# Mutating an antibody Fv against bacterial nitrogen regulatory protein P-II

The target is the bacterial nitrogen regulatory protein P-II: MNEIKLHPLKKLEIILQGEHREFATDLLDRAGVKGYTIIGNLSGKGAHGMYEGHLMFNEDDVLIMIIAAVPPSLFDSLLEGFLPFFEAHSGVILVSDIQVGRLVKFMG

The starting design is an antibody Fv: VH: QVQLVQSGAEVKKPGASVKVSCKASGYTFTESYMHWVRQAPGQGLEWMGWIYPKDAITNYTQMFQGRVTMTRDTSISTAYMEVSRLRSDDTAVYYCARDPYDRRTGEYTFVWGKGTTVTVSS VL: QSALTQPPSASGSPGQSVTISCTGTSSDIGGYGAVSWYQQHPGKAPKLMIYEVSERASGVPDRFSGSKSGNTASLTVSGLQAEDEADYYCSSWTPNGYLVFGGGTKLTVL

Predicted starting complex, target first:
Amino acid sequence: MNEIKLHPLKKLEIILQGEHREFATDLLDRAGVKGYTIIGNLSGKGAHGMYEGHLMFNEDDVLIMIIAAVPPSLFDSLLEGFLPFFEAHSGVILVSDIQVGRLVKFMG
Amino acid sequence: QVQLVQSGAEVKKPGASVKVSCKASGYTFTESYMHWVRQAPGQGLEWMGWIYPKDAITNYTQMFQGRVTMTRDTSISTAYMEVSRLRSDDTAVYYCARDPYDRRTGEYTFVWGKGTTVTVSS
Amino acid sequence: QSALTQPPSASGSPGQSVTISCTGTSSDIGGYGAVSWYQQHPGKAPKLMIYEVSERASGVPDRFSGSKSGNTASLTVSGLQAEDEADYYCSSWTPNGYLVFGGGTKLTVL
């Protein structure tokens, strides 16, 4: 009988401006992260004021969130890879421990 | 065709600095990493760091932190690498290399400049 | 010392096959598929041969092939020809945004 197995991973929610999308996705790709999801048109509030996303045509000017589930063994190194970016630009990585029922796409 | 043209050979004394240029053509300069890699005589390739020219984000190997600076001028599609406080063991050929961020096209290339020889002698 | 380990030399006769190994860790080669191979003839800049473990760069003959198993990547050169005599380097991207090279292998065609 087929059952969904749950596998412990780290979830990264990487929030940054859309103009930096290719840098972030390339870093994930080169690290061997097999999949991620991008959510656009975000609105929110940061320490420096409100951010507003809409159904607009210039995605470079809006916040996006990149969601990736990564093996714990990659986690510390991935954070280190993003350090130079966050020293130069606004953004945040939200981290949670999760269990994932479809492992092959995210384990690499 | 992607082409990287590097500045000419340099002879320096210990304690000096050297700045090597790498002029790019044949691609959108701001949409690829530029790596700097050196090779001492008779030795292997040693990665020094990269710059991402769109944002001027840099990442240096820990061995070169504090001694290397990578910059660019996007108006002339040129990357620069400077090593300060040169030592004799910095004698090497210094390469720039273009590394496109999109690795999934059939067009992926990793193109090397021809190298710049830097000789540090007392 | 995150350098990848390659044998310093390899050799074969014309027409034979040679495999060059590149051993890293579970954090680089063993953890994902971003392994590249470069060929360097004396006095020349390196040239990309293989990327993404097994993809041949444009213009590279199909007698060059790449693979990996565990923490070890391999470059296989079949049907050896005189022009294959060169130094060969592997590289891997690490999750922290570094590019690391192997020490190089001098391939001799006998």

Antibody residues carry HC or LC for heavy or light chain, and unprefixed residues belong to the target. Numbering is sequential along each chain. All structures and binding outcomes here are computed, and none has been tested by experiment.

The Fv sits on a largely helical face. HC Tyr33, HC Trp50, HC Tyr52 and HC Ile57 gather around the target's Phe23, and HC Tyr33 also hydrogen-bonds to Asp26. Arg30 forms a salt bridge with HC Asp99 and lies against LC Trp93, while LC Pro95 and LC Asn96 reach the helix bearing Ser77. This design is the first lead.

## 1. HC Tyr52 to Phe, HC Asp55 to Ser, LC Pro95 to Gly

HC Tyr52 rests on Phe23, HC Asp55 touches His89 and hydrogen-bonds to His20, and LC Pro95 covers Ala31, Leu74 and Ser77. Predicted affinity decreases sharply, and no reliable pose emerges. Glycine may cost both packing and loop rigidity, though the three mutations cannot be separated.

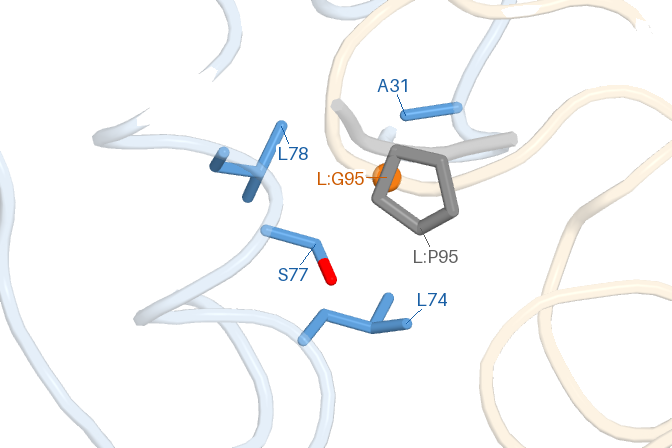
LC Pro95 to Gly near Ala31, Leu74 and Ser77, with the old side chain gray, the new residue orange and the target blue. Each close-up shows one of several predicted models, with close polar atoms joined by dashes; the text follows the consensus of the predictions, so the two can differ.

## 2. HC Ala56 to Asn, HC Ile57 to Val, LC Gly97 to Ala

HC Ala56 has no steady contact, HC Ile57 lies against Phe23, Pro84, Phe85 and His89, and LC Gly97 grazes Leu27 and Gly81. The variant is far superior by the score and becomes the current lead.

HC Val57 keeps its hydrophobic partners but leaves His89, which now forms a backbone hydrogen bond with HC Asp55. LC Ala97 settles on Leu27, and HC Asn56 stays clear of the target. A snugger fit is plausible, with no single mutation earning the credit.

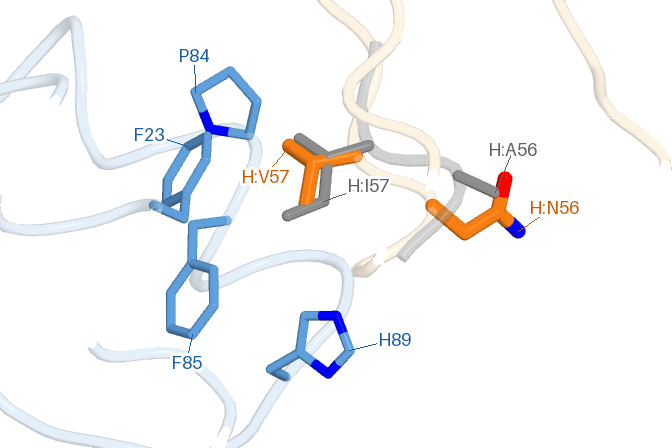
HC Ile57 to Val and HC Ala56 to Asn, with Phe23, Pro84, Phe85 and His89.

## 3. HC Tyr52 to Asp, LC Trp93 to Gly

These aromatics lean on Phe23 and Arg30, respectively. Replacing them is predicted to diminish binding greatly, and the complex cannot be placed with confidence. A carboxylate probably suits the phenyl ring poorly, and glycine leaves nothing to support the arginine.

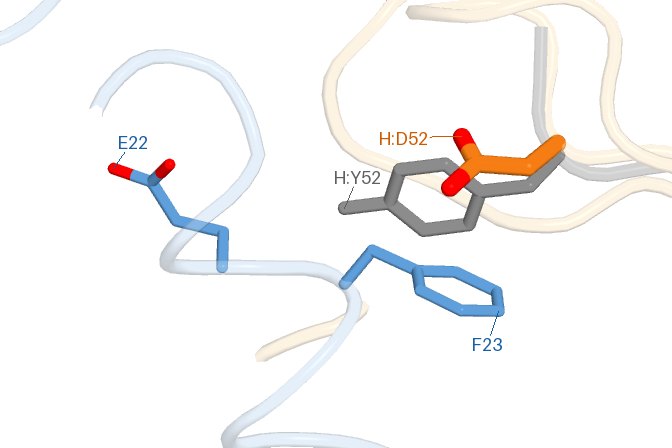
HC Tyr52 to Asp beside Glu22 and Phe23, overlaid on the lead's pose.

## 4. LC Asn96 to Thr

The asparagine contacts Ser77 and hydrogen-bonds to Glu80. Predicted affinity is essentially unchanged, so the lead stays. Threonine touches both residues without that hydrogen bond, which therefore seems to contribute little.

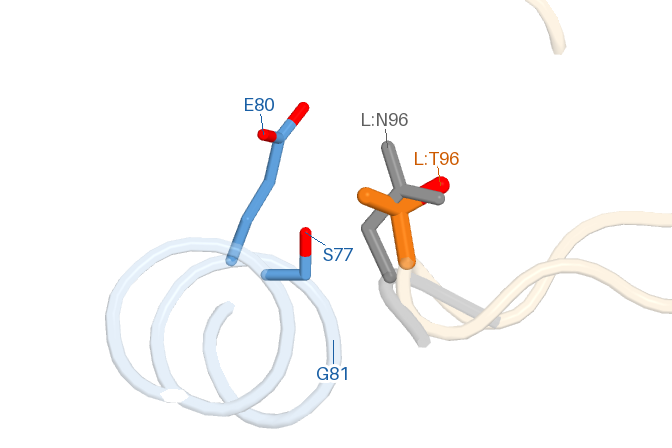
LC Asn96 to Thr near Ser77, Glu80 and Gly81.

## 5. HC Tyr101 to Arg

The tyrosine lies against Asp26. This mutation is predicted to boost binding and is carried forward. Arginine keeps that contact and extends to Glu22. No salt bridge appears, but a positive charge likely complements this acidic side of the helix.

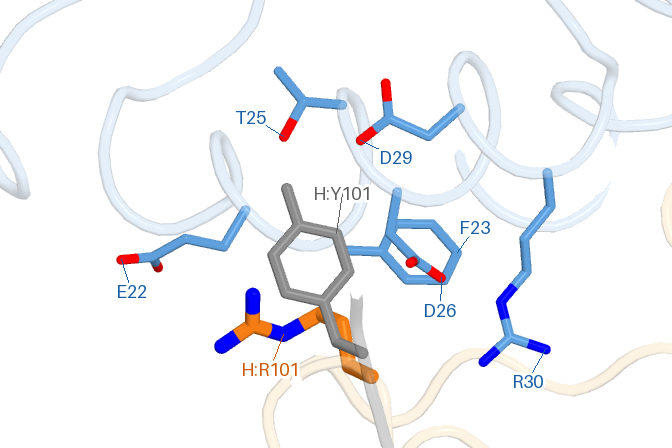
HC Tyr101 to Arg among Glu22, Asp26, Asp29 and Arg30.

## 6. HC Ser32 to Ala, HC Met34 to Ile

Neither residue steadily touches the target. By the score, the variant is level with the current lead and is not kept. The replacements also stay off the interface, which probably explains the indifference.

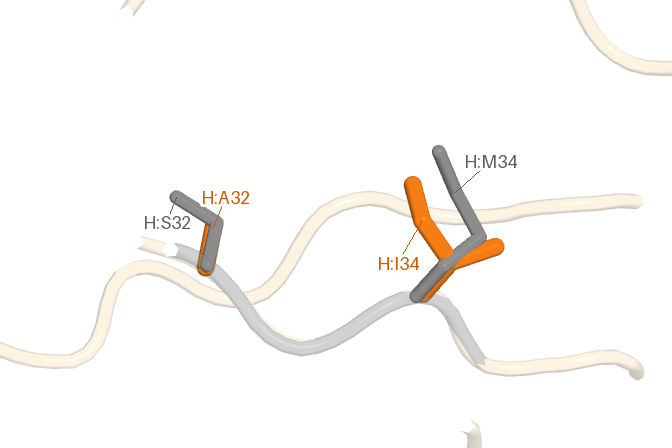
HC Ser32 to Ala and HC Met34 to Ile, with no target residue near enough to show.

## 7. HC Asp55 to Phe

The aspartate hydrogen-bonds to His20 and shares a backbone hydrogen bond with His89. Predicted binding holds steady, and the lead is retained. Phenylalanine preserves the backbone bond and spreads over Glu19, His20, Phe23 and His89. However, the His20 bond goes, and HC Lys54 loses its hydrogen bond to the Glu19 backbone and its salt bridge to Glu22. New packing seems to offset lost polar contacts.

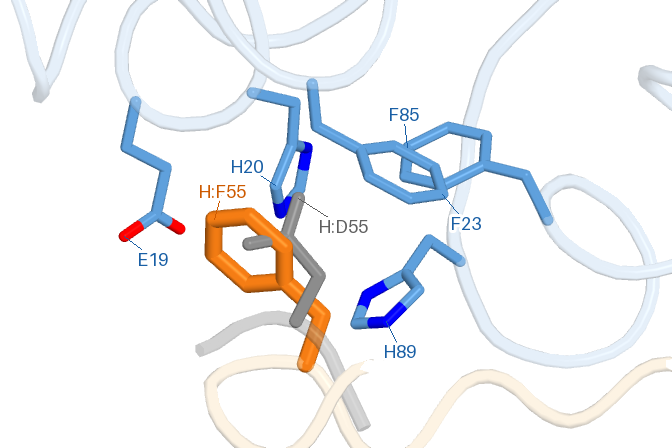
HC Asp55 to Phe beside Glu19, His20, Phe23 and His89.

## 8. HC Tyr33 to Arg, HC Asn59 to Gly, HC Asp99 to Ile

HC Tyr33 spans Phe23, Asp26 and Arg30, HC Asn59 touches Pro84, and HC Asp99 pairs with Arg30. The result is far inferior by the score, with no dependable pose. Removing Arg30's counter-charge while adding a positive charge nearby is a likely cause.

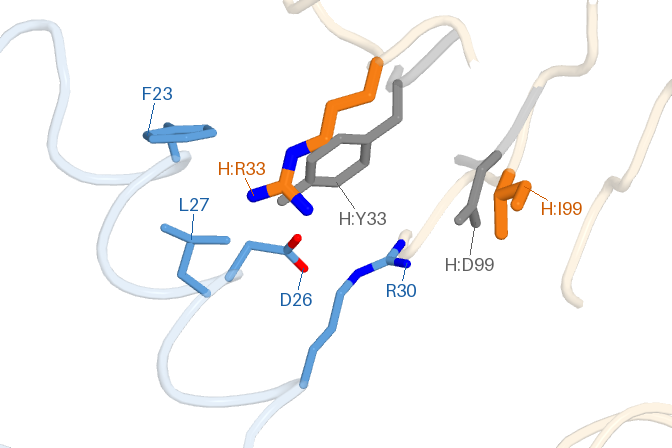
HC Tyr33 to Arg and HC Asp99 to Ile near Phe23, Asp26 and Arg30, overlaid on the lead's pose.

## 9. HC Tyr52 to Val, HC Pro100 to Tyr

HC Tyr52 contacts Phe23, and the HC Pro100 backbone hydrogen-bonds to Arg30. Predicted affinity increases, making this the current lead.

HC Val52 still meets Phe23, while HC Tyr100 only brushes Arg30. HC Arg101 leaves Glu22 and forms salt bridges with Asp26 and Asp29. HC Tyr33 loses packing against Phe23 and Asp26 but keeps its hydrogen bond. Removing the proline may let the loop position the arginine better.

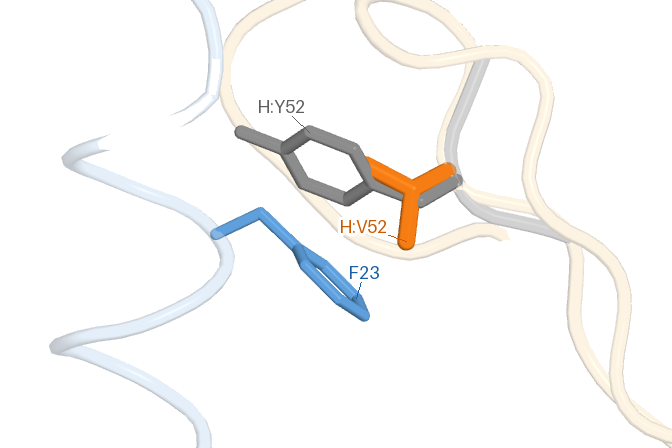
HC Tyr52 to Val next to Phe23.

## 10. HC Tyr33 to Phe, HC Asp99 to Asn, HC Tyr108 to Ile

HC Tyr33 hydrogen-bonds to Asp26 and lies along Arg30, which HC Asp99 pairs with and HC Tyr108 grazes. Predicted affinity decreases steeply, and the pose becomes uncertain. The first two mutations preserve shape but remove a hydroxyl and a charge, suggesting that polar chemistry matters here.

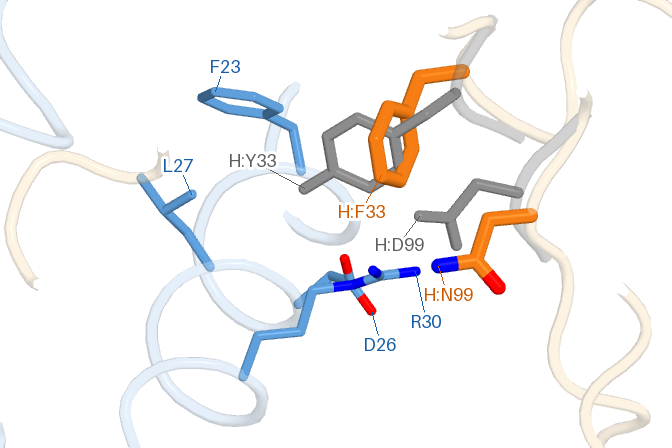
HC Tyr33 to Phe and HC Asp99 to Asn near Asp26 and Arg30, overlaid on the lead's pose.

## 11. HC Trp50 to Asp, HC Arg101 to Leu

HC Trp50 flanks Phe23, and HC Arg101 bridges Asp26 and Asp29. The pair is predicted to diminish binding severely, leaving no trustworthy pose. Putting charge against a hydrophobic ring and a hydrocarbon against acids probably mismatches both patches.

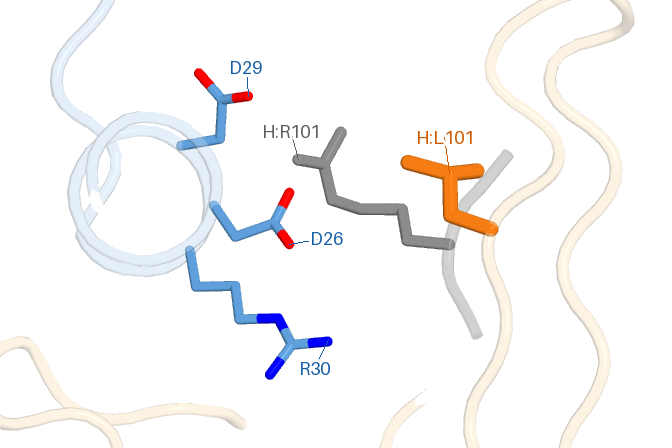
HC Arg101 to Leu beside Asp26, Asp29 and Arg30.

## 12. HC Met34 to Ile, HC Val52 to Tyr

HC Met34 is off the interface, and HC Val52 touches Phe23. Predicted affinity hardly moves, and the lead stands. The restored tyrosine also meets Phe23, which regains HC Tyr33 but loses HC Asp55. Either residue seems to serve, hinting that variant 9 owes more to HC Pro100 to Tyr.

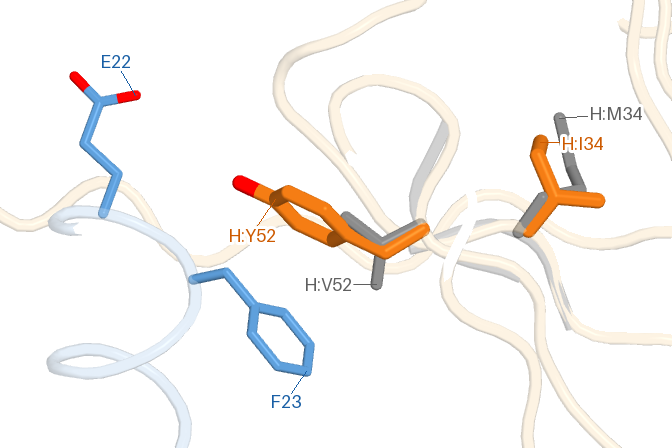
HC Val52 to Tyr and HC Met34 to Ile, with Glu22 and Phe23.

## 13. HC Val57 to Leu, LC Tyr32 to Ile

HC Val57 nestles against Phe23, Pro84 and Phe85, and LC Tyr32 covers Gly32. This variant is inferior by the score. LC Ile32 keeps its contact, but HC Leu57 loses Pro84, and HC Asp55 comes off Phe23. Leucine may fit this patch less well, although its effect is not isolated.

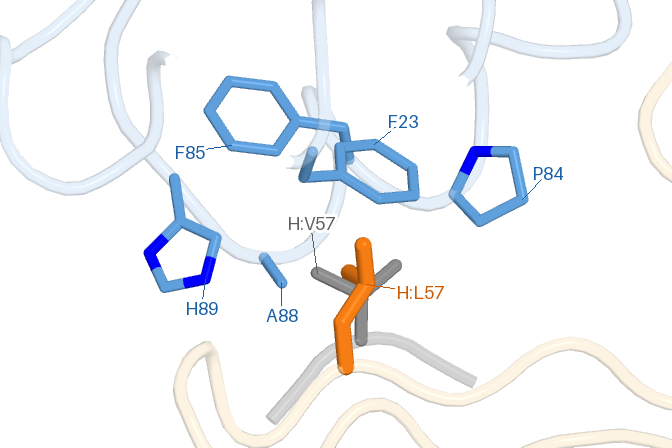
HC Val57 to Leu among Phe23, Pro84, Phe85 and His89.

## 14. HC Val52 to Pro, HC Arg101 to Tyr, HC Arg103 to Ser

HC Val52 contacts Phe23, and HC Arg101 pairs with Asp26 and Asp29. HC Arg103 also pairs with Asp29 and hydrogen-bonds to Thr25 and Tyr36. A large decrease in predicted affinity follows, without a credible pose. Losing both arginines likely leaves the acidic patch unmatched, and proline could distort its own loop.

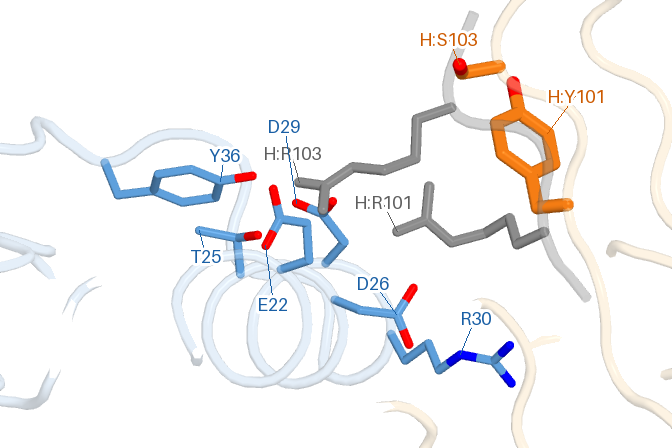
HC Arg101 to Tyr and HC Arg103 to Ser near Thr25, Asp26, Asp29 and Tyr36, overlaid on the lead's pose.

## 15. HC Lys54 to Glu, LC Pro95 to Ser

HC Lys54 engages Glu22 and the Glu19 backbone, while LC Pro95 sits on Leu74 and Ser77. The score rates this variant far inferior, and its placement is unreliable. Glutamate would be expected to repel Glu22, and, as in variant 1, losing the proline may loosen the LC loop.

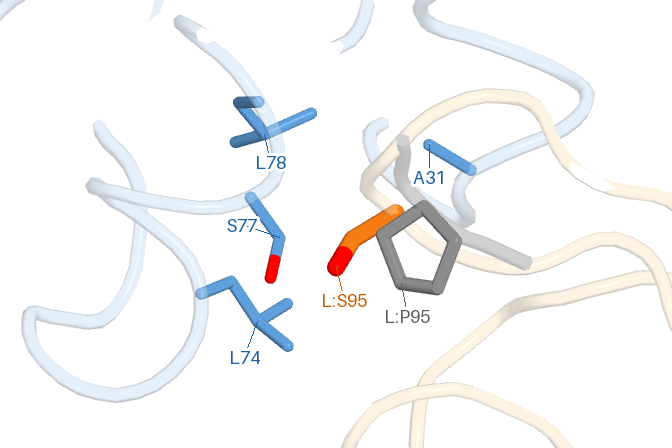
LC Pro95 to Ser near Ala31, Leu74 and Ser77.

## 16. HC Tyr33 to Leu, LC Trp93 to Asn

Both rings lie against Arg30, and HC Tyr33 hydrogen-bonds to Asp26. The mutations are predicted to diminish binding substantially. HC Leu33 scarcely reaches Arg30, LC Asn93 has no lasting contact, and HC Arg101 loses its Asp26 salt bridge. Arg30 appears to need its aromatic surroundings.

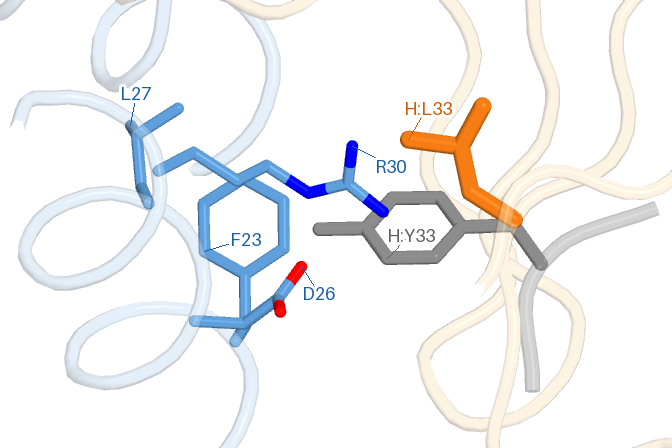
HC Tyr33 to Leu beside Phe23, Asp26 and Arg30.

## 17. HC Asp99 to Tyr, LC Asn96 to His

HC Asp99 balances Arg30's charge, and LC Asn96 touches Ser77 and Glu80. Predicted affinity decreases drastically, and no convincing pose remains. Since threonine is tolerated at LC 96, the lost salt bridge is the stronger suspect.

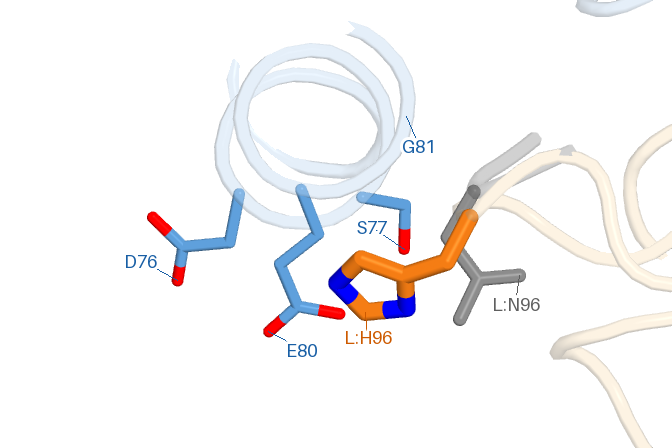
LC Asn96 to His near Asp76, Ser77 and Glu80, overlaid on the lead's pose.

## 18. HC Tyr108 to Ile, LC Tyr32 to Lys, LC Asn96 to Arg

HC Tyr108 skims Arg30, LC Tyr32 covers Gly32, and LC Asn96 meets Ser77 and Glu80. The variant is comparable by the score and is not adopted. LC Arg96 gains a Glu80 salt bridge and a Ser77 hydrogen bond, while HC Ile108 and LC Lys32 make only glancing contacts. HC Arg101 loses its Asp26 salt bridge and HC Arg103 its Tyr36 hydrogen bond, so gains and losses may cancel.

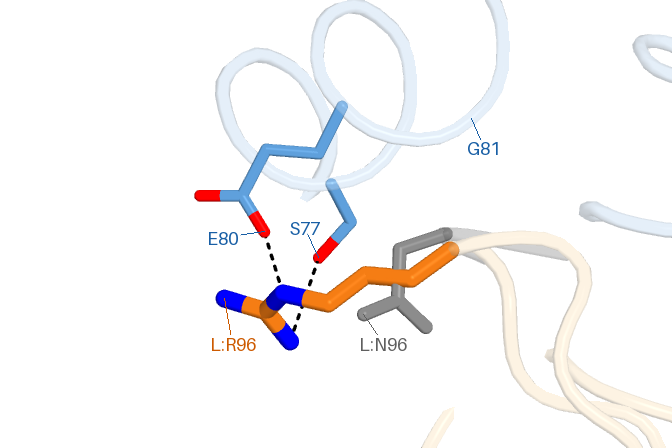
LC Asn96 to Arg beside Ser77, Glu80 and Gly81.

## What the target wants

The best design is variant 9, far superior to the start by the score and with a confidently predicted interface. It carries HC Tyr52 to Val, HC Ala56 to Asn, HC Ile57 to Val, HC Pro100 to Tyr, HC Tyr101 to Arg and LC Gly97 to Ala.

Its sequence is: VH: QVQLVQSGAEVKKPGASVKVSCKASGYTFTESYMHWVRQAPGQGLEWMGWIVPKDNVTNYTQMFQGRVTMTRDTSISTAYMEVSRLRSDDTAVYYCARDYRDRRTGEYTFVWGKGTTVTVSS VL: QSALTQPPSASGSPGQSVTISCTGTSSDIGGYGAVSWYQQHPGKAPKLMIYEVSERASGVPDRFSGSKSGNTASLTVSGLQAEDEADYYCSSWTPNAYLVFGGGTKLTVL

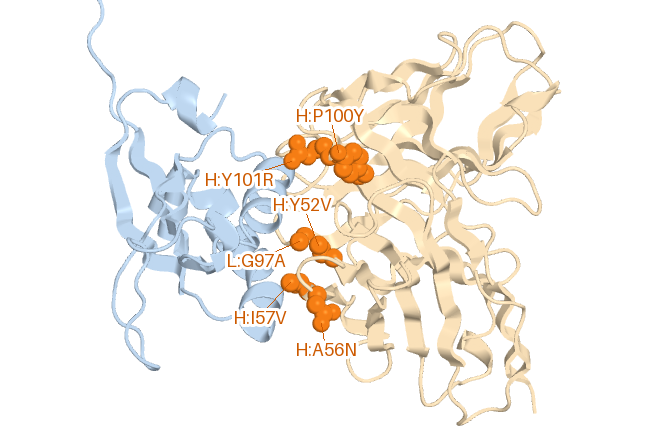
The final complex, with the target pale blue, the Fv pale orange and the mutated side chains as orange spheres.

The predictions favor hydrophobic cover for Phe23: tryptophan at HC 50, valine or tyrosine at HC 52, and a compact valine at HC 57 that also reaches Pro84 and Phe85. For Arg30, they favor the negative charge of HC Asp99 and the rings of LC Trp93 and HC Tyr33, whose hydroxyl serves Asp26. The acidic stretch of Glu22, Asp26 and Asp29 suits the positive charges of HC Lys54, HC Arg101 and HC Arg103. Of the improving mutations, only HC Arg101 is tested alone. On the neighboring helix, the models prefer LC Pro95 against Leu74 and Ser77.

HC 32, 34, 55 and 108 and LC 96 tolerate some substitutions without predicted gain. Although the losses all come from combined mutations, the predictions argue against acids facing Phe23 or Glu22, against stripping the arginines from the acidic patch, and against depriving Arg30 of its counter-charge or aromatic neighbors.